The target was the DUF5666 domain-containing protein from Chloroflexota: MANSEGPVLLSGGKTVAVAGTAEAIVSASRRVKSVVIIAKSGNTNRVYVGGADVNSATNGGLSAGQSVTIESVEWLDLADIYLNVGFNGEGVDFYAVKA

The starting binder was a nanobody, numbered here sequentially along its chain: QVQLQESGGGLVQAGGSLRLSCAASERTLSDYTVGWFRQAPGREREFLAQINWNGGDIYYAESVKDRTTISRDNAKNTVYLEMNNLNADDTGIYFCAAKRRNPRRPGILTIYWGQGTQVTVSS

Folding the sequences together gives this model.
Amino acid sequence: MANSEGPVLLSGGKTVAVAGTAEAIVSASRRVKSVVIIAKSGNTNRVYVGGADVNSATNGGLSAGQSVTIESVEWLDLADIYLNVGFNGEGVDFYAVKA
Amino acid sequence: QVQLQESGGGLVQAGGSLRLSCAASERTLSDYTVGWFRQAPGREREFLAQINWNGGDIYYAESVKDRTTISRDNAKNTVYLEMNNLNADDTGIYFCAAKRRNPRRPGILTIYWGQGTQVTVSS
């Protein structure tokens, strides 16, 4: 039985296979109101969150356990969010409110 | 930058259909994800549908997916929204929007909004 009245909470994880090569956090479009992105506790290097060109020069990144919240009033999609990593195979967990 | 112009709004009888057009100038829409939204008086703007650059990734809001079709015509640089079985709750201003989905030209995502076209469903 679907709950058509409340927000649907999404959760997932993403690792980036090759450090230096940005990857989208999801493979398919998913419209959301907000997302909390959390660097995995097992990471040894920073993870960088941004657009398709994100890298270590884009921002200061997230150390293990640190998080960032991304919100949009109108049109946010998880497929617009990219990750890059300082070490192969590191990444994030995320929680989002479905739009 | 891209400029968007919606058309095809107006007065529609309940049970009828609408076909809205979103035409772009200045740039082709082939590098963009295009979406349709609507806003009824006193409500927040509501997502209806989107079509991604490749034309194969289409997503509809659950509330309208059974009666809505989004499509695009590259020759006319235009995206269309068709919606059937209209009722009074479909009355509002309909907006198209375009955002860039080009992983080879990364940067800050910019969303371009049209001015909107009024749809009024009678009865």

All structures and effects on binding were computed from models of the complex, and none was measured.

## Step 1: K99T

The mutation K99T in the binder's CDR3 was predicted to impair binding. K99 had rested against target W75 and formed a salt bridge with target D80. Threonine is uncharged and much shorter, so it probably could do neither job. The variant could not be placed reliably on the target, and the starting design remained the current lead.

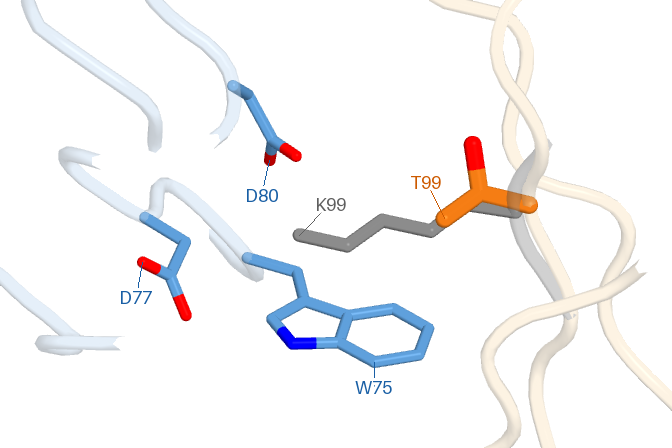
K99T overlaid on the earlier pose near target W75, D77 and D80, with the old side chain gray, the new one orange and target residues blue. These views use one predicted model apiece and draw its polar contacts as dashes; some don't hold up in repeat predictions, and the text doesn't count them.

## Step 2: Y59A/L109N

With Y59A/L109N, the nanobody was predicted to bind better. In CDR2, Y59 had made no consistent contact, and alanine only grazed target S29. In CDR3, L109 had leaned on target D80, which asparagine merely brushed. The pose shifted, and binder N102 came against target A52. The gain may have come from this repositioning, but neither mutation could be credited alone. Both were carried forward.

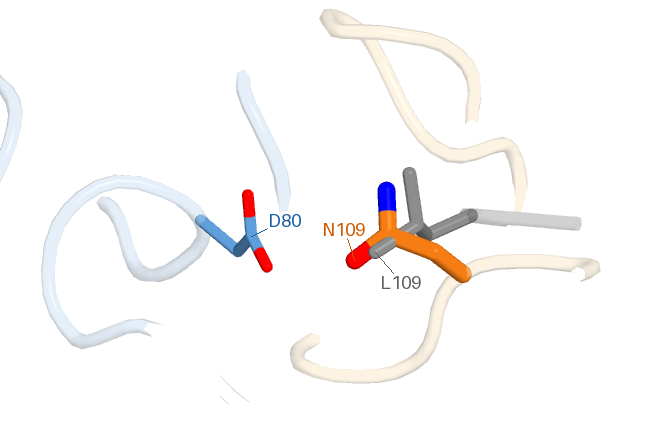
L109N beside target D80.

## Step 3: G35D/G107R

G35D/G107R was predicted to bind far worse than the current lead. Binder G35 in CDR1 had lightly touched target W75, and G107 in CDR3 had skimmed target G50, I70 and L76. No dependable pose emerged. Charged side chains may not have fitted where glycine had lain so close to the target, though either mutation could have been responsible.

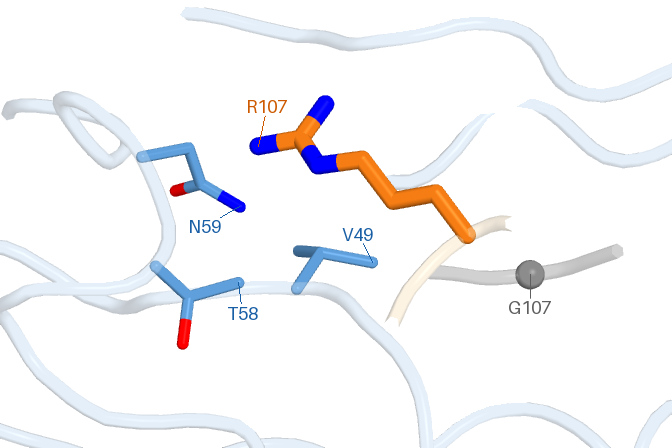
G107R overlaid on the earlier pose near target V49, T58 and N59.

## Step 4: A98V

Predicted binding worsened with A98V in CDR3. Alanine and valine both made only marginal contact with target W75, but binder N102 lost its contact with target A52. The branched side chain may have disturbed the loop from its base.

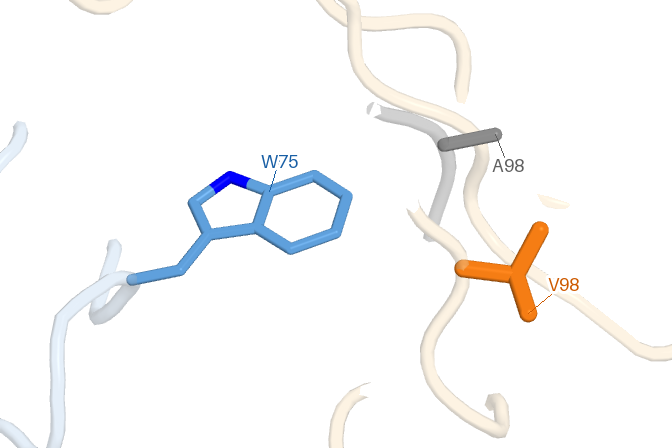
A98V beside target W75.

## Step 5: A98G/K99R

The pair A98G/K99R was predicted to impair binding greatly, and no reliable complex was obtained. It altered two CDR3 residues next to target W75, including the lysine paired with target D80. Arginine kept the positive charge but had a broader tip, while glycine could have loosened the backbone. Their effects could not be separated.

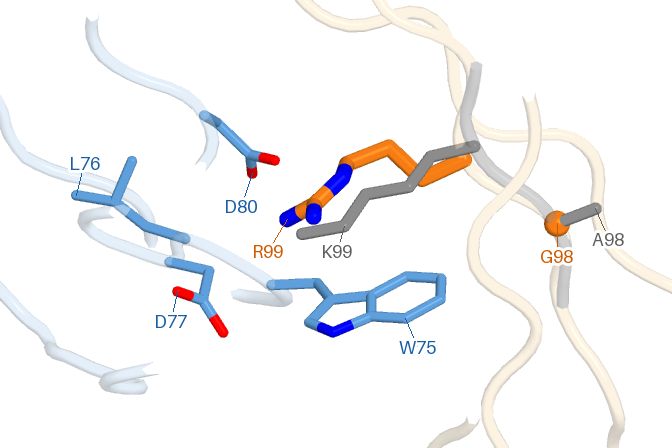
A98G/K99R overlaid on the earlier pose near target W75, L76, D77 and D80.

## Step 6: I111V

The I111V variant was predicted to bind worse. Isoleucine at this CDR3 position had lain against target W75. Valine kept that contact and added target E74, while binder Q50 also settled against W75. The contacts did not explain the decline.

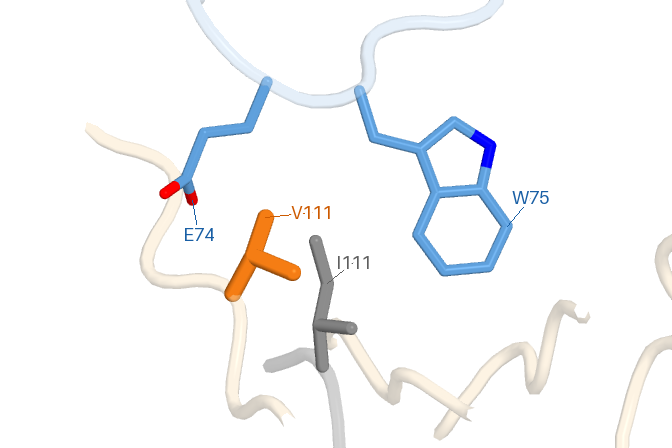
I111V beside target E74 and W75.

## Step 7: K99S

K99S was predicted to make binding much worse, leaving the pose uncertain. Like threonine, serine offered a short, neutral side chain. The result again suggested a need for lysine's hydrocarbon stem along target W75 and its charge at target D80.

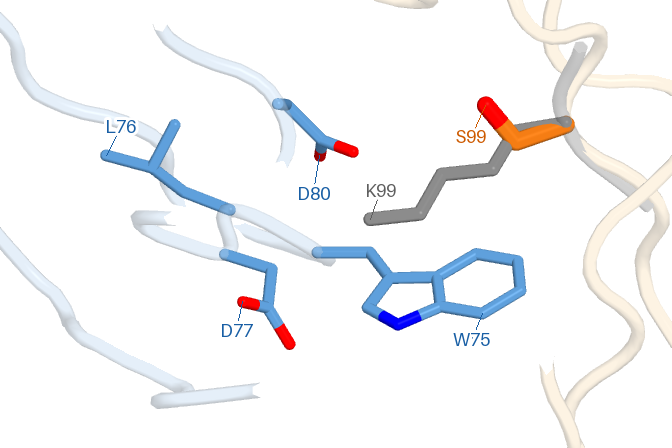
K99S overlaid on the earlier pose near target W75, L76, D77 and D80.

## Step 8: N52S

N52S in CDR2 was predicted to improve binding. Neither side chain made lasting contact with the target, so the effect was probably indirect. The neighboring binder W53 now met target A52, and binder I111 reached target E74. In exchange, binder Q50 lost its hydrogen bond to target S29, and binder N102 and W113 lost their packing against A52 and E74, respectively. This variant became the current lead.

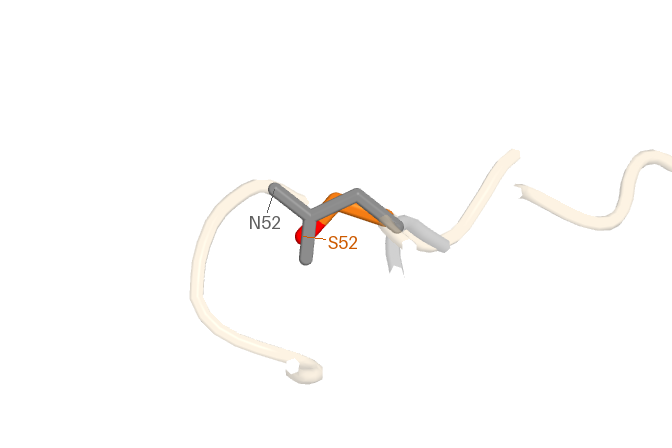
N52S with the old binder overlaid on the new pose, and no target residue near enough to be drawn.

## Step 9: R101Y

Binding was predicted to be far worse with R101Y. In the current lead, this CDR3 arginine lay against target A52, shared a backbone hydrogen bond with it and formed a salt bridge with target D53. Tyrosine could not supply the charge, which may explain why no convincing pose was found.

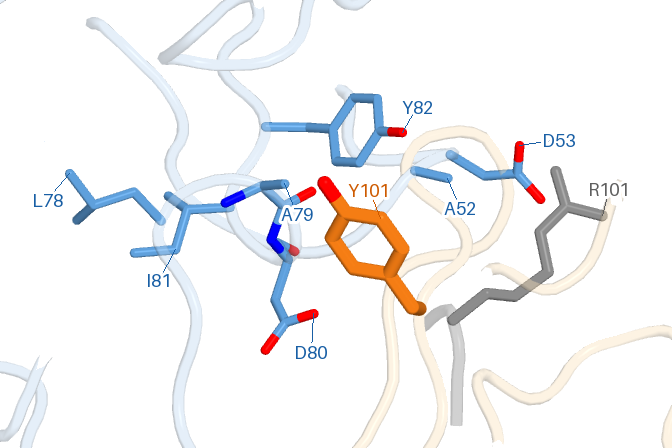
R101Y overlaid on the earlier pose near target A52, D53, D80 and Y82.

## Step 10: N102V/P103S

The CDR3 mutations N102V/P103S were predicted to impair binding. N102 had hydrogen-bonded to target D53 and to the backbone of target A52 and D53. Valine, lacking a polar group, only rested against D53. Serine gained a backbone hydrogen bond with target G51, which proline had just grazed. However, binder R101 lost its salt bridge to D53 and binder W53 left A52, so the new bond apparently did not repay the losses.

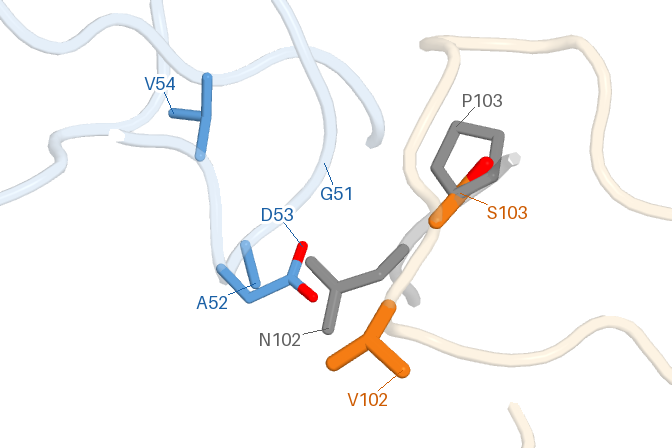
N102V/P103S beside target G51, A52, D53 and V54.

## Step 11: T33I/D57E

For T33I/D57E, the prediction was much worse binding. Position 33 in CDR1 stayed against target W75, and position 57 in CDR2 had no regular contact before or after. The losses appeared in CDR3: K99 no longer packed against target D80, R101 lost its backbone bond to target A52, and I111 left target E74. The bulkier isoleucine may have displaced the loop, but it was not tried alone.

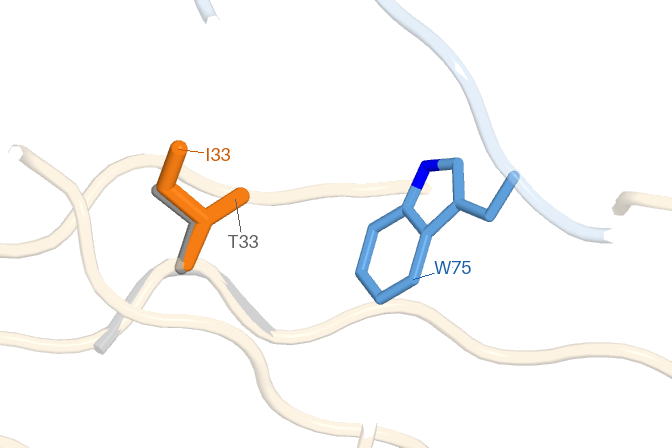
T33I beside target W75, with the old binder overlaid on the new pose.

## Step 12: N109F

With N109F, the nanobody was predicted to bind better. Asparagine had by now no stable contact with the target, whereas phenylalanine lay against target L76 and D80. Binder Q50 also regained its hydrogen bond to target S29. The broad, nonpolar ring plausibly covered a surface beside L76 that asparagine had left unused. The mutation joined the current lead.

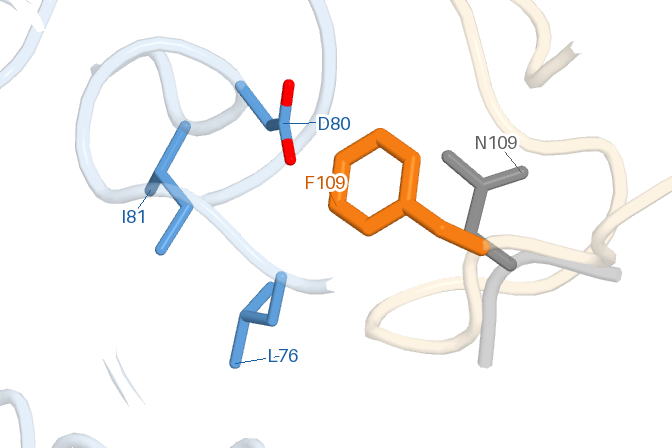
N109F beside target L76, D80 and I81.

## Step 13: R101W/G107Q

R101W/G107Q was predicted to impair binding severely. Tryptophan gave up arginine's contacts with target A52 and D53, instead meeting target G50, G51 and I81 and hydrogen-bonding to the backbone of target D80. Glutamine lost glycine's faint contact with target I70. Binder N102 also lost its hydrogen bonds to A52 and D53. The new contacts seemed a poor substitute for this polar network, although the blame could not be assigned to one mutation.

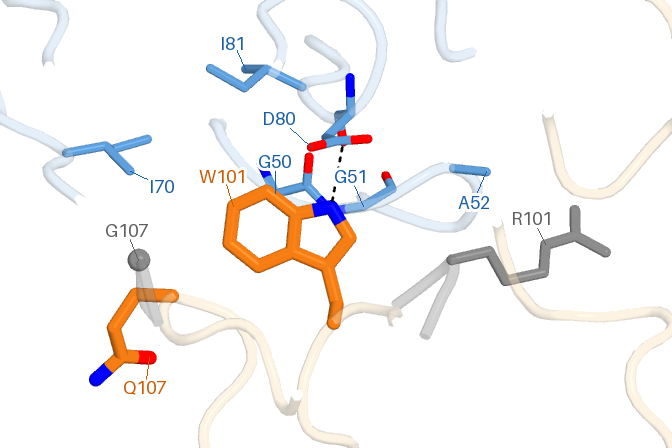
R101W/G107Q near target G50, G51, A52, I70, D80 and I81, with the old binder overlaid on the new pose.

## Step 14: K99F

The K99F variant was predicted to bind far worse and could not be positioned with confidence. Phenylalanine might have suited target W75, but it could not replace lysine's salt bridge to target D80. Nonpolar bulk, it seemed, was not enough here.

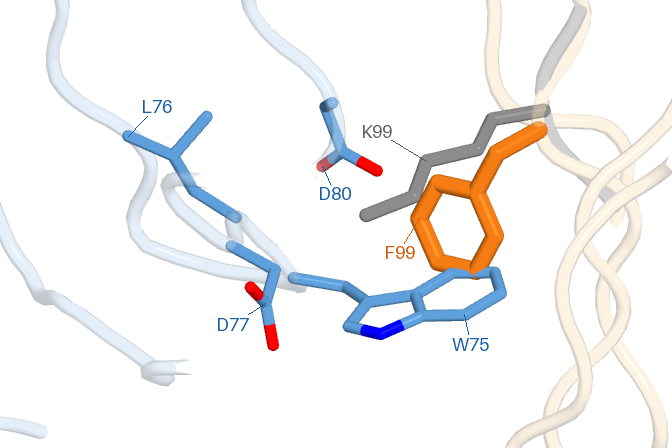
K99F overlaid on the earlier pose near target W75, L76, D77 and D80.

## Step 15: R101L

A large loss of binding was predicted for R101L. Leucine lay against target G50 and G51 rather than A52 and D53, and binder P106 gained contact with target V49. As in step 13, binder N102 lost its hydrogen bonds, this time through a single mutation. Arginine therefore appeared both to pair with D53 and to hold its neighbor in place.

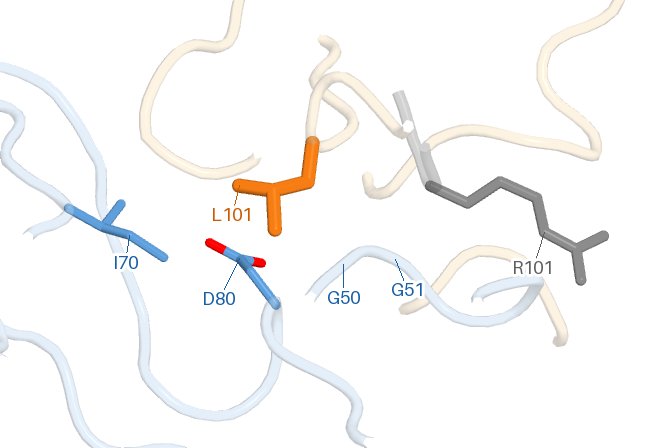
R101L near target G50, G51, I70 and D80, with the old binder overlaid on the new pose.

## Step 16: W53F

W53F in CDR2 was predicted to make binding much worse. Tryptophan had rested on target A52, while phenylalanine made no persistent contact. The smaller ring probably lacked the reach.

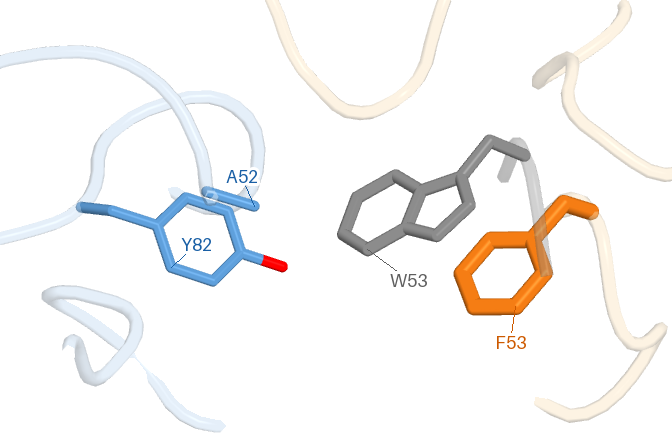
W53F near target A52 and Y82.

## Step 17: F109L

Restoring the original leucine with F109L was predicted to impair binding greatly. Phenylalanine's close contact with target L76 and D80 gave way to glancing contacts with these residues and target W75. Leucine is also hydrophobic, so the ring's size and flat shape were probably what mattered.

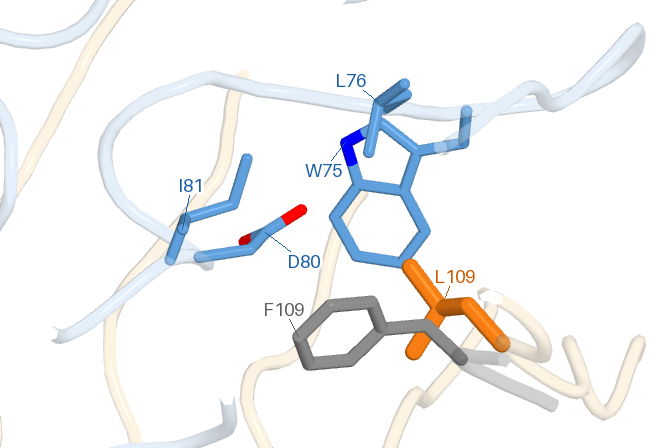
F109L beside target W75, L76, D80 and I81.

## Step 18: G107A/F109M

G107A/F109M was predicted to bind far worse, with no trustworthy pose. Alanine added a methyl group where glycine had skirted target I70, and flexible methionine replaced the ring against target L76 and D80. Either crowding or poorer packing could have been the cause.

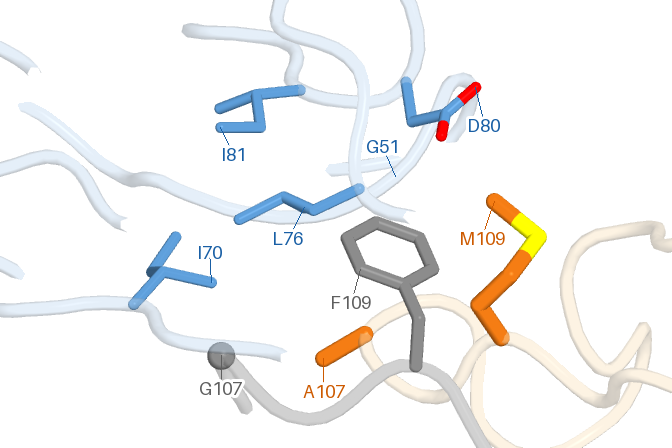
G107A/F109M near target G51, I70, L76, D80 and I81.

## What the predictions favored

The best design was that of step 12, carrying N52S/Y59A/L109F. It had a confidently modelled interface and was predicted to bind far better than the start.

Its sequence was: QVQLQESGGGLVQAGGSLRLSCAASERTLSDYTVGWFRQAPGREREFLAQISWNGGDIAYAESVKDRTTISRDNAKNTVYLEMNNLNADDTGIYFCAAKRRNPRRPGIFTIYWGQGTQVTVSS

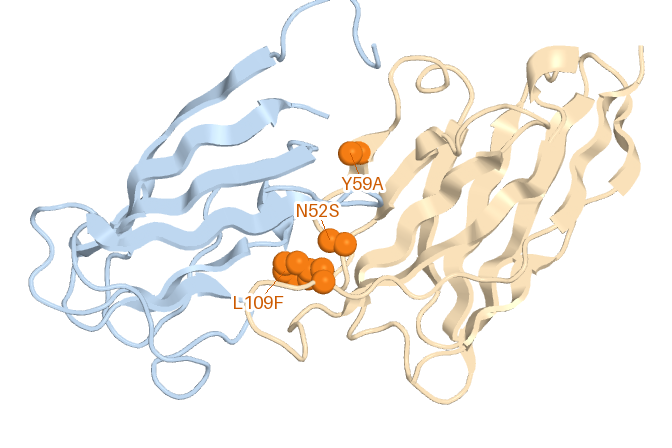
The final complex, with the target pale blue, the binder pale orange and the side chains that differ from the start as orange spheres.

The predictions favored enclosing target W75, here with binder T33, F37, Q50, A97, K99 and I111. Around it, binder Q50 hydrogen-bonded to target S29, W75 and D77, while framework residues F47 and W113 met target R31 and E74, respectively.

The target's acidic residues were best served by long, positive side chains: lysine at binder position 99 for D80, and arginine at 101 for D53, with asparagine at 102 adding hydrogen bonds. Large aromatic residues were preferred at two binder positions, tryptophan at 53 against target A52 and phenylalanine at 109 against target L76 and D80. Serine at 52 appeared to help indirectly.

The predictions argued against neutral replacements at binder positions 99 and 101, smaller side chains at 53, 109 and 111, and valine at 98. Replacing G107 also fared badly each time, although it was only ever tried alongside another mutation.